# Substitutions in a minibinder against a carrier domain-containing protein

The target was a carrier domain-containing protein from the Rhizobium/Agrobacterium group.

Target sequence: MEIGLIKDALTQGINDNFGILIADDNAGIPFRQISELNFDSLRALEFVEMVEILFDFRIDLYSDDVQTNFRDLNTLALLCKRKLDDAAVFTRA

Starting binder sequence: SERTRDTLARAVQFIADQNLAELFADILEQYRRRHPNALPAYRLLREIVREKIASAPTEEVRRQLEELYRLVERAIREERRRLA

Predicted starting complex, target first:
């Protein structure tokens, strides 16, 4: 799945779950700085669950480095792309 | 739900492995602030922590999980008082 489609799915998921629309120009703004998200530790776990539902994979809180990769829309999309690309490689092997 | 239970179980394990008891306390308080009755969630967390204590791979992890157990027990007592 291409990064643009991943970002679109994340944007829709965040809006569906939390009622917040993150414009593409704001994709680099840390979630913690978007006051409407109230992005605390509990919200981060809710984001983990959202991402797992959206893309049908599992997040490992340690090896997927949630504290670093759940920073903003761009970093989260790159993590999702890596996990989807890794899953595709294993399926083809 | 089962997905939510699985997410909580993975979070509890991560918190115990990384010695993050203060993070666990923060999550309990964040949940309590968002919900008029946190007892069902706290009781689920207590069950998860108890199960993980029973299967803890090392004494260090077991001690961390026992600290989490004490934190959720305190949260349950406080929530019962709030709802009384």

Every structure and binding outcome here was computed, and none was measured.

## Mutant 1: p.Arg10Trp

The predicted result of p.Arg10Trp was a large loss of binding against the starting design, the first baseline. Arg10, on the binder's first helix, had formed a salt bridge with target Glu52 and a hydrogen bond to the backbone of target Ile59. The mutant had no reliable docking position, plausibly because tryptophan lacks arginine's charge and flexible reach.

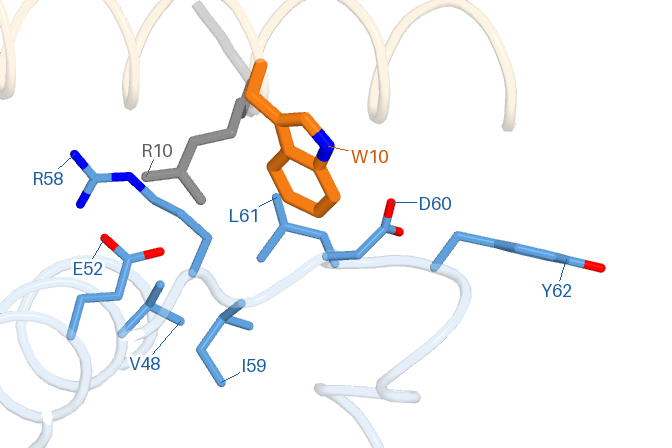
Binder p.Arg10Trp overlaid on the baseline pose, with the old side chain in gray, the new one in orange and target residues, including Glu52, Arg58 and Ile59, in blue. Here and below, any dashes link polar atoms that lie close in one sampled model; the discussion ignores those that don't recur across predictions.

## Mutant 2: p.Arg3Glu and p.Arg10Tyr

The binder was altered by p.Arg3Glu and p.Arg10Tyr, and its predicted grip loosened sharply. Arg3, also on the first helix, had rested against target Glu49 and Ile53. Glutamate there might repel Glu49, while tyrosine cannot recreate Arg10's salt bridge. No dependable complex emerged, and either substitution could have been responsible.

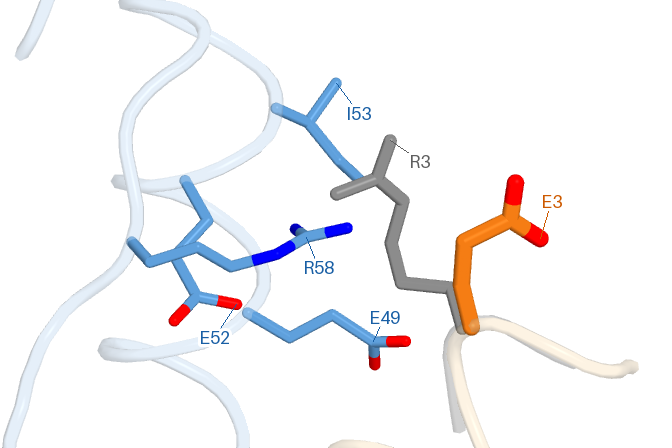
Binder p.Arg3Glu overlaid on the baseline pose, beside target Glu49, Glu52, Ile53 and Arg58.

## Mutant 3: p.Thr7Lys

With p.Thr7Lys, the binder was predicted to grip the target far worse. Thr7 on the first helix had only grazed target Leu45, Glu49 and Glu52. Lysine might seem a good partner for those acids, but the mutant could not be placed reliably. Perhaps the longer side chain had too little room.

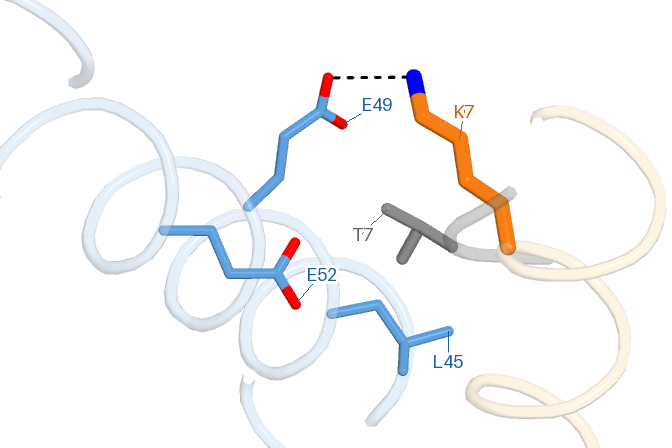
Binder p.Thr7Lys with target Leu45, Glu49 and Glu52.

## Mutant 4: p.Arg10Val

Modelling suggested that p.Arg10Val left affinity much lower than the baseline's. Valine's short, nonpolar side chain can replace neither the salt bridge to target Glu52 nor the hydrogen bond to target Ile59, which may explain why no convincing bound arrangement appeared.

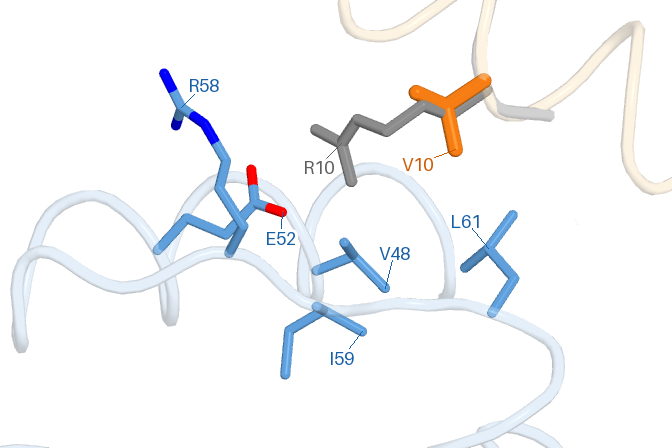
Binder p.Arg10Val overlaid on the baseline pose, near target Val48, Glu52 and Ile59.

## Mutant 5: p.Arg10His and p.Gln18Val

The computed verdict on p.Arg10His with p.Gln18Val was a large loss. Histidine is shorter than arginine and mostly neutral, so it probably could not keep the bridge to target Glu52. Gln18 on the first helix had leaned on target Tyr62, a contact also at risk. The mutant's placement was uncertain, and the two effects could not be separated.

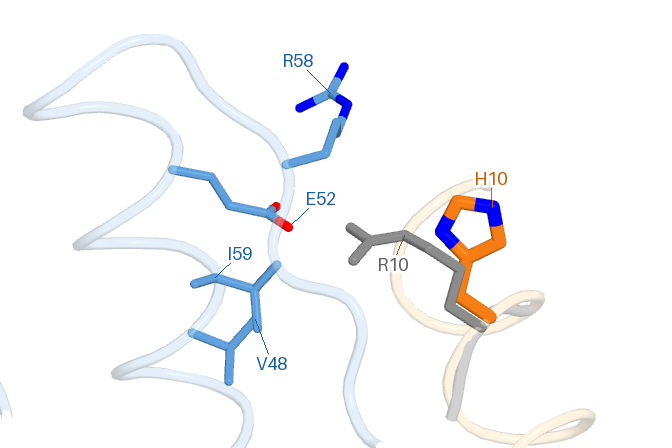
Binder p.Arg10His overlaid on the baseline pose, with target Val48, Glu52, Arg58 and Ile59.

## Mutant 6: p.Tyr31Gly and p.His35Glu

The substitutions p.Tyr31Gly and p.His35Glu tightened the binder's predicted grip. Tyr31 on the second helix had pressed against target Leu42, which Gly31 only brushed. Binder position 35, in a loop, made no lasting target contact before or after.

Nearby, binder Arg34 gained a salt bridge with target Glu46 and lost its hydrogen bond to the backbone of target Asn38. Removing the bulky ring may have let Arg34 shift, but neither substitution was tested alone. Both were carried into the new baseline.

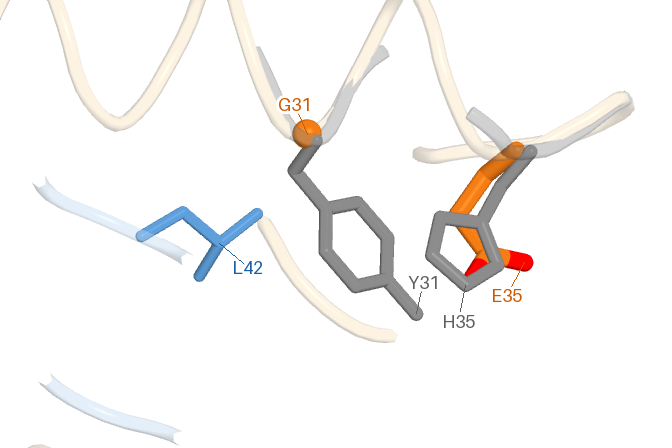
Binder p.Tyr31Gly and p.His35Glu with target Leu42.

## Mutant 7: p.Ile27Arg

With p.Ile27Arg, the binder was expected to hold far less well than the new baseline. Ile27 on the second helix had sat against target Ser41, whereas the mutant found no well-defined position. A long, charged side chain may fit poorly here, especially near the positive target Arg43.

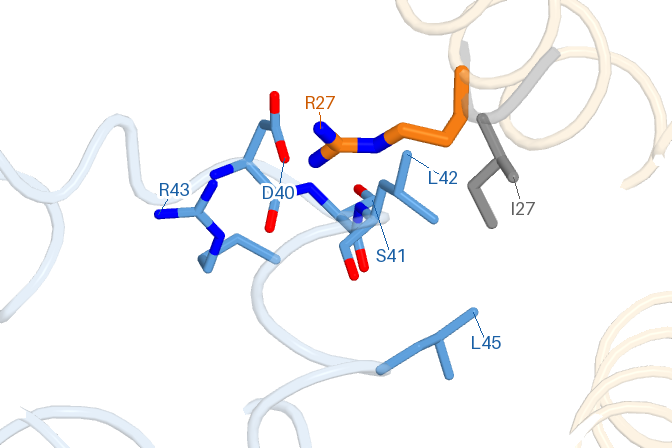
Binder p.Ile27Arg overlaid on the baseline pose, near target Ser41, Leu42 and Arg43.

## Mutant 8: p.Arg10Asn and p.Phe14Leu

The prediction for p.Arg10Asn with p.Phe14Leu put affinity far below the baseline. Binder Arg10 had bonded with target Glu52 and Ile59 and lain against target Arg58 despite their like charges. Phe14, a helical turn along, had nestled against target Leu61 and Tyr62. Both replacements were smaller, and either might account for the lack of a credible complex.

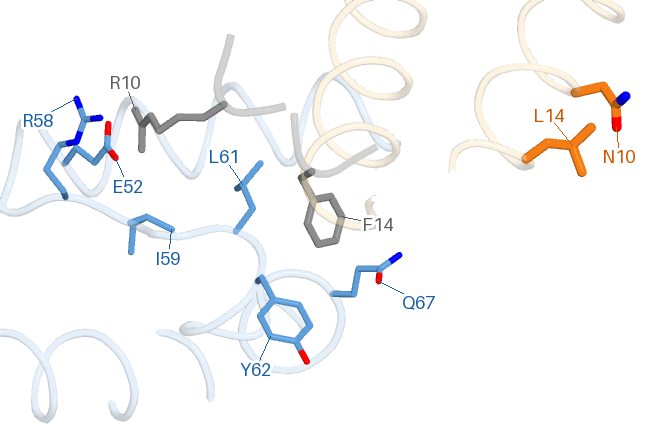
Binder p.Arg10Asn and p.Phe14Leu overlaid on the baseline pose, near target Glu52, Arg58, Leu61 and Tyr62.

## Mutant 9: p.Thr4Tyr and p.Gln30Lys

For p.Thr4Tyr with p.Gln30Lys, the binding prediction was a heavy loss. Thr4 on the first helix had hydrogen-bonded to target Glu49. Gln30 on the second had contacted target Asp40 and Leu42 and hydrogen-bonded to the backbone of target Ser41 and Leu42. The mutant's docking was unresolved. Tyrosine may have been too bulky, or lysine unable to mimic glutamine's amide, which can accept hydrogen bonds as well as donate them.

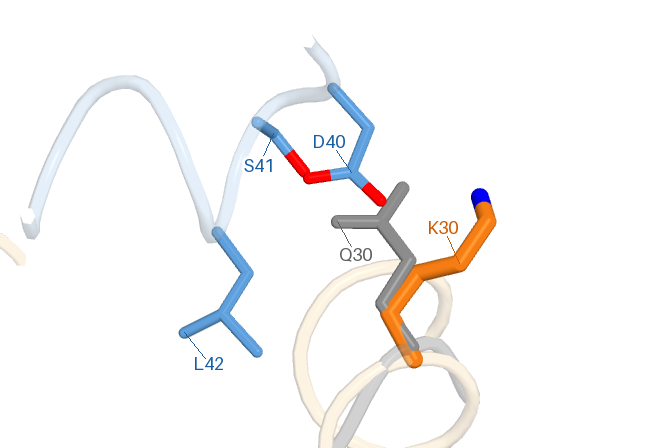
Binder p.Gln30Lys with target Asp40, Ser41 and Leu42.

## Mutant 10: p.Asp6Glu

Altering the binder by p.Asp6Glu greatly loosened its modelled grip. Asp6 on the first helix had formed a salt bridge with target Arg58. Glutamate kept the charge and added just one methylene group, yet no trustworthy complex resulted. Length may matter here, though the contacts did not explain so large a drop.

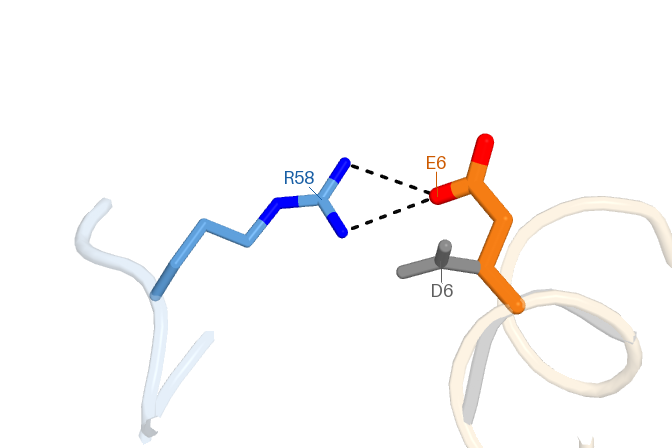
Binder p.Asp6Glu with target Arg58.

## Mutant 11: p.Phe14Leu

With p.Phe14Leu alone, the binder was predicted to grip far worse. The fit against target Leu61 and Tyr62 gave way to an uncertain placement, even with binder Arg10 intact. Leucine is also hydrophobic, so the size or flat face of the aromatic ring probably mattered.

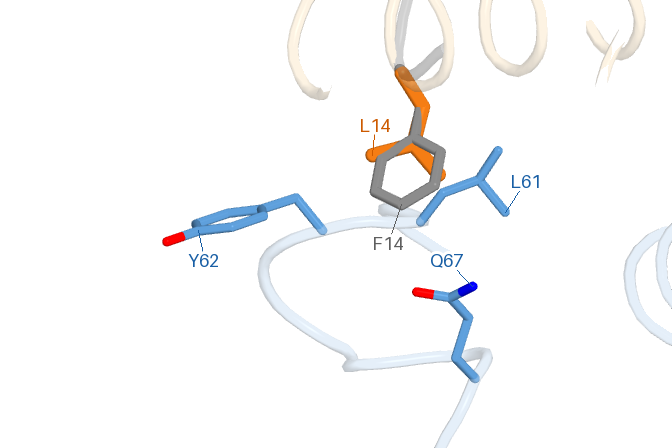
Binder p.Phe14Leu overlaid on the baseline pose, with target Leu61, Tyr62 and Gln67.

## Mutant 12: p.Arg3Gly

The model suggested that p.Arg3Gly left affinity much lower than before. Glycine removed the side chain that had lain along target Glu49 and Ile53, and the binder no longer docked convincingly. The added flexibility may also have frayed the start of the first helix.

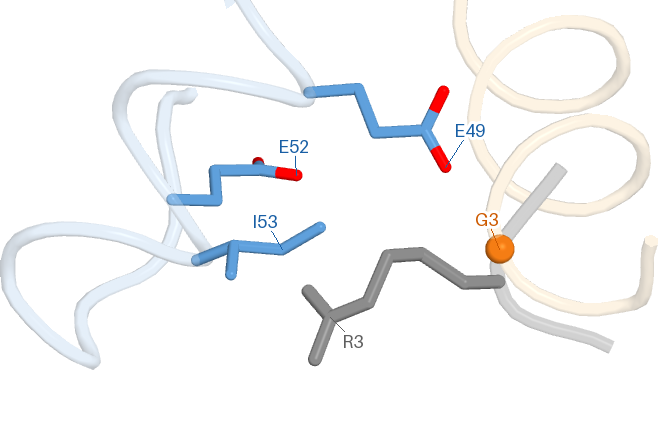
Binder p.Arg3Gly with target Glu49, Glu52 and Ile53.

## Mutant 13: p.Arg3His

The predicted result of p.Arg3His was a gain in binding. His3 kept arginine's contacts with target Glu49 and Ile53, and also settled against target Glu52 and hydrogen-bonded to it. Elsewhere, binder Arg34 regained its bond to the backbone of target Asn38. A compact polar ring seemed to offer the packing that glycine lacked and a bond that arginine had not made. This mutant became the baseline.

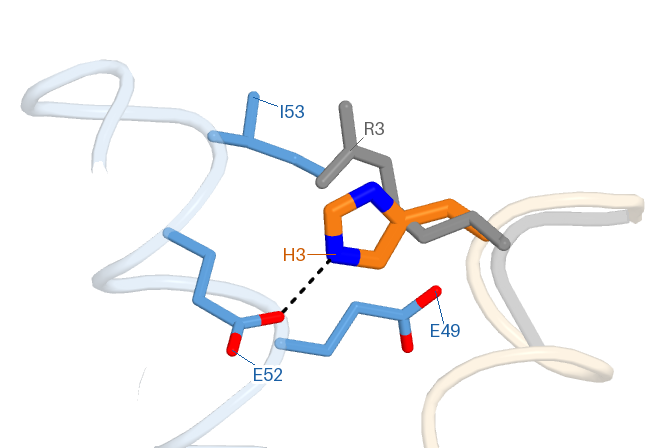
Binder p.Arg3His with target Glu49, Glu52 and Ile53.

## Mutant 14: p.Leu23Tyr

The binder was altered by p.Leu23Tyr, and its computed grip weakened greatly. Leu23 on the second helix had only skimmed target Ser41. Tyrosine made fuller contact, but binder Gln30 lost its hydrogen bond to that serine's backbone. The larger ring may have gained its contact by displacing a more valuable one.

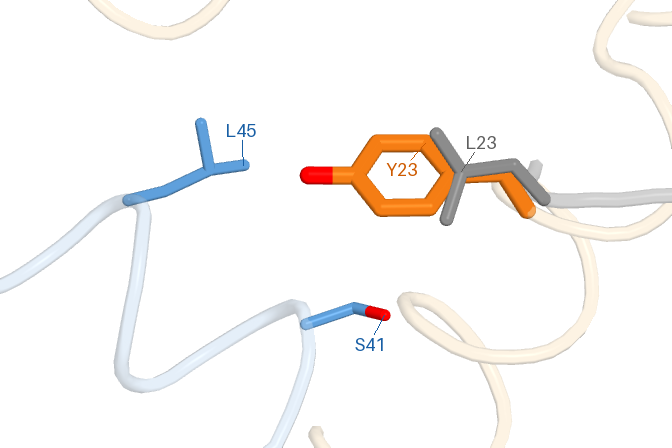
Binder p.Leu23Tyr with target Ser41 and Leu45.

## Mutant 15: p.Ala11Gly

With p.Ala11Gly, the binder's predicted hold was far worse. Ala11 on the first helix had tucked against target Leu45, while glycine made only glancing contact with target Leu61. Losing the methyl group probably left a hydrophobic gap and may have destabilized the helix.

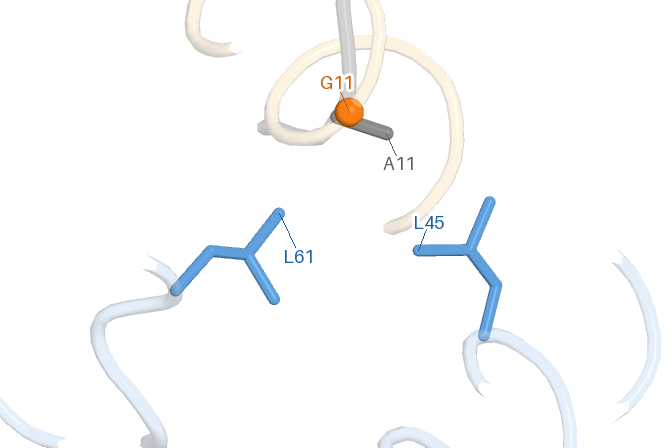
Binder p.Ala11Gly with target Leu45 and Leu61.

## Mutant 16: p.Arg34Phe

Modelling put affinity after p.Arg34Phe far below the baseline. Arg34 on the second helix had formed salt bridges with target Asp40 and Glu46, bonded to the backbone of target Asn38 and lain against target Leu42 and Arg43. The mutant had no clear binding position, probably because phenylalanine cannot supply those polar interactions.

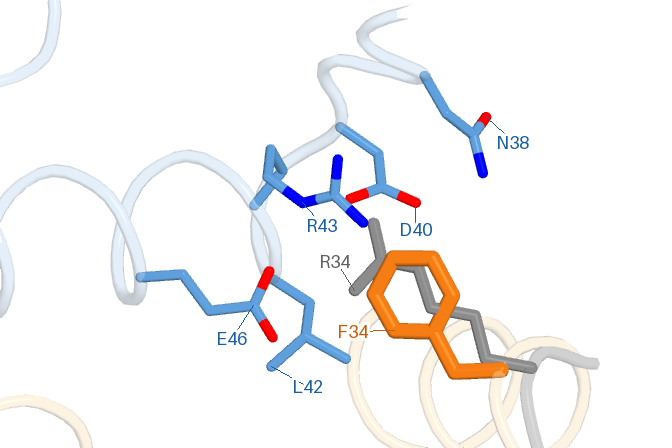
Binder p.Arg34Phe overlaid on the baseline pose, with target Asn38, Asp40, Leu42, Arg43 and Glu46.

## Mutant 17: p.Ala21Pro

The computed verdict on p.Ala21Pro was a gain in binding. Neither alanine nor proline made persistent contact with the target, so the contacts did not explain it. The position lies near the start of the binder's second helix, where proline is often tolerated and might stiffen the backbone. The substitution joined the baseline.

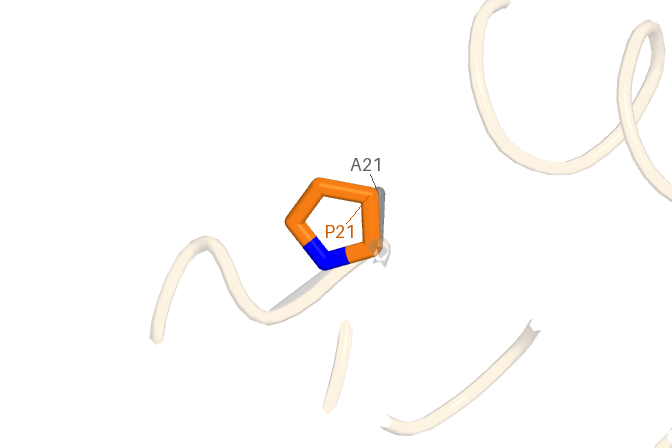
Binder p.Ala21Pro, with no target residue close enough to be drawn.

## Mutant 18: p.Ala11Gly

Applied to the baseline carrying Pro21, p.Ala11Gly again loosened the predicted grip severely. Alanine's snug contact with target Leu45 gave way to faint contacts with target Leu45 and Leu61. Binder Thr7 now rested on Leu45, but binder Gln30 lost its hydrogen bonds to the backbone of target Ser41 and Leu42. The missing methyl group may have changed how both helices sat.

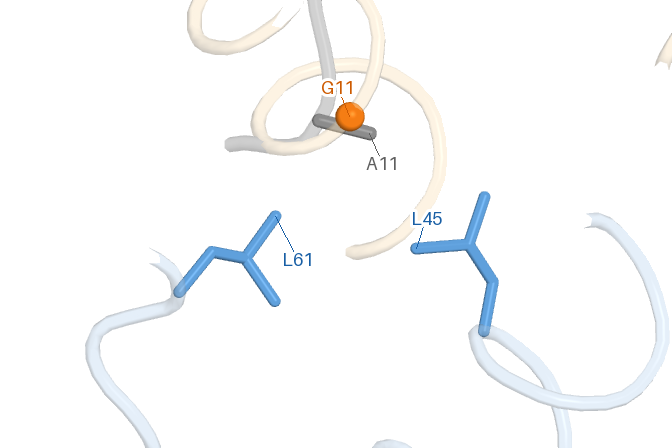
Binder p.Ala11Gly beside target Leu45 and Leu61.

## The resulting design

The best design was mutant 17, which carried p.Arg3His, p.Ala21Pro, p.Tyr31Gly and p.His35Glu. It was predicted to bind far better than the starting design, and its interface was modelled with confidence.

Final binder sequence: SEHTRDTLARAVQFIADQNLPELFADILEQGRRREPNALPAYRLLREIVREKIASAPTEEVRRQLEELYRLVERAIREERRRLA

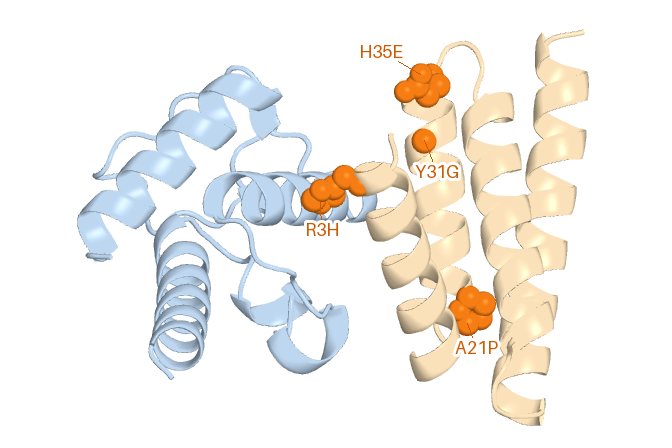
The whole final complex, with the target in pale blue, the binder in pale orange and the side chains that differ from the start as orange spheres.

## What this target wants from a binder

On the binder's first helix, the predictions favored arginine at position 10, reaching target Glu52 and the Ile59 backbone. Every mutant that replaced it fared much worse, though only tryptophan and valine were tested alone. They also favored histidine at 3 against target Glu49 and Glu52, and aspartate at 6 opposite target Arg58. The preferred hydrophobic contacts were a small alanine at 11 on target Leu45 and an aromatic phenylalanine at 14 on target Leu61 and Tyr62.

On the second helix, the predictions favored nonpolar isoleucine at 27 beside target Ser41 and arginine at 34 bridging target Asp40 and Glu46. Binder Gln30's hydrogen bonds to the target backbone also looked worth preserving, as did the contacts of binder Thr4 and Gln18, although none of these residues was changed alone. Gains also came from positions with little or no target contact afterward: proline at 21, and glycine at 31 together with glutamate at 35.

The predictions argued against glycine at binder positions 3 and 11, long positive side chains at 7 and 27, and aromatic rings at 10, 23 and 34. Even conservative swaps at 6 and 14 were costly in the models, suggesting that a side chain here must match in length and shape as well as in charge or hydrophobicity.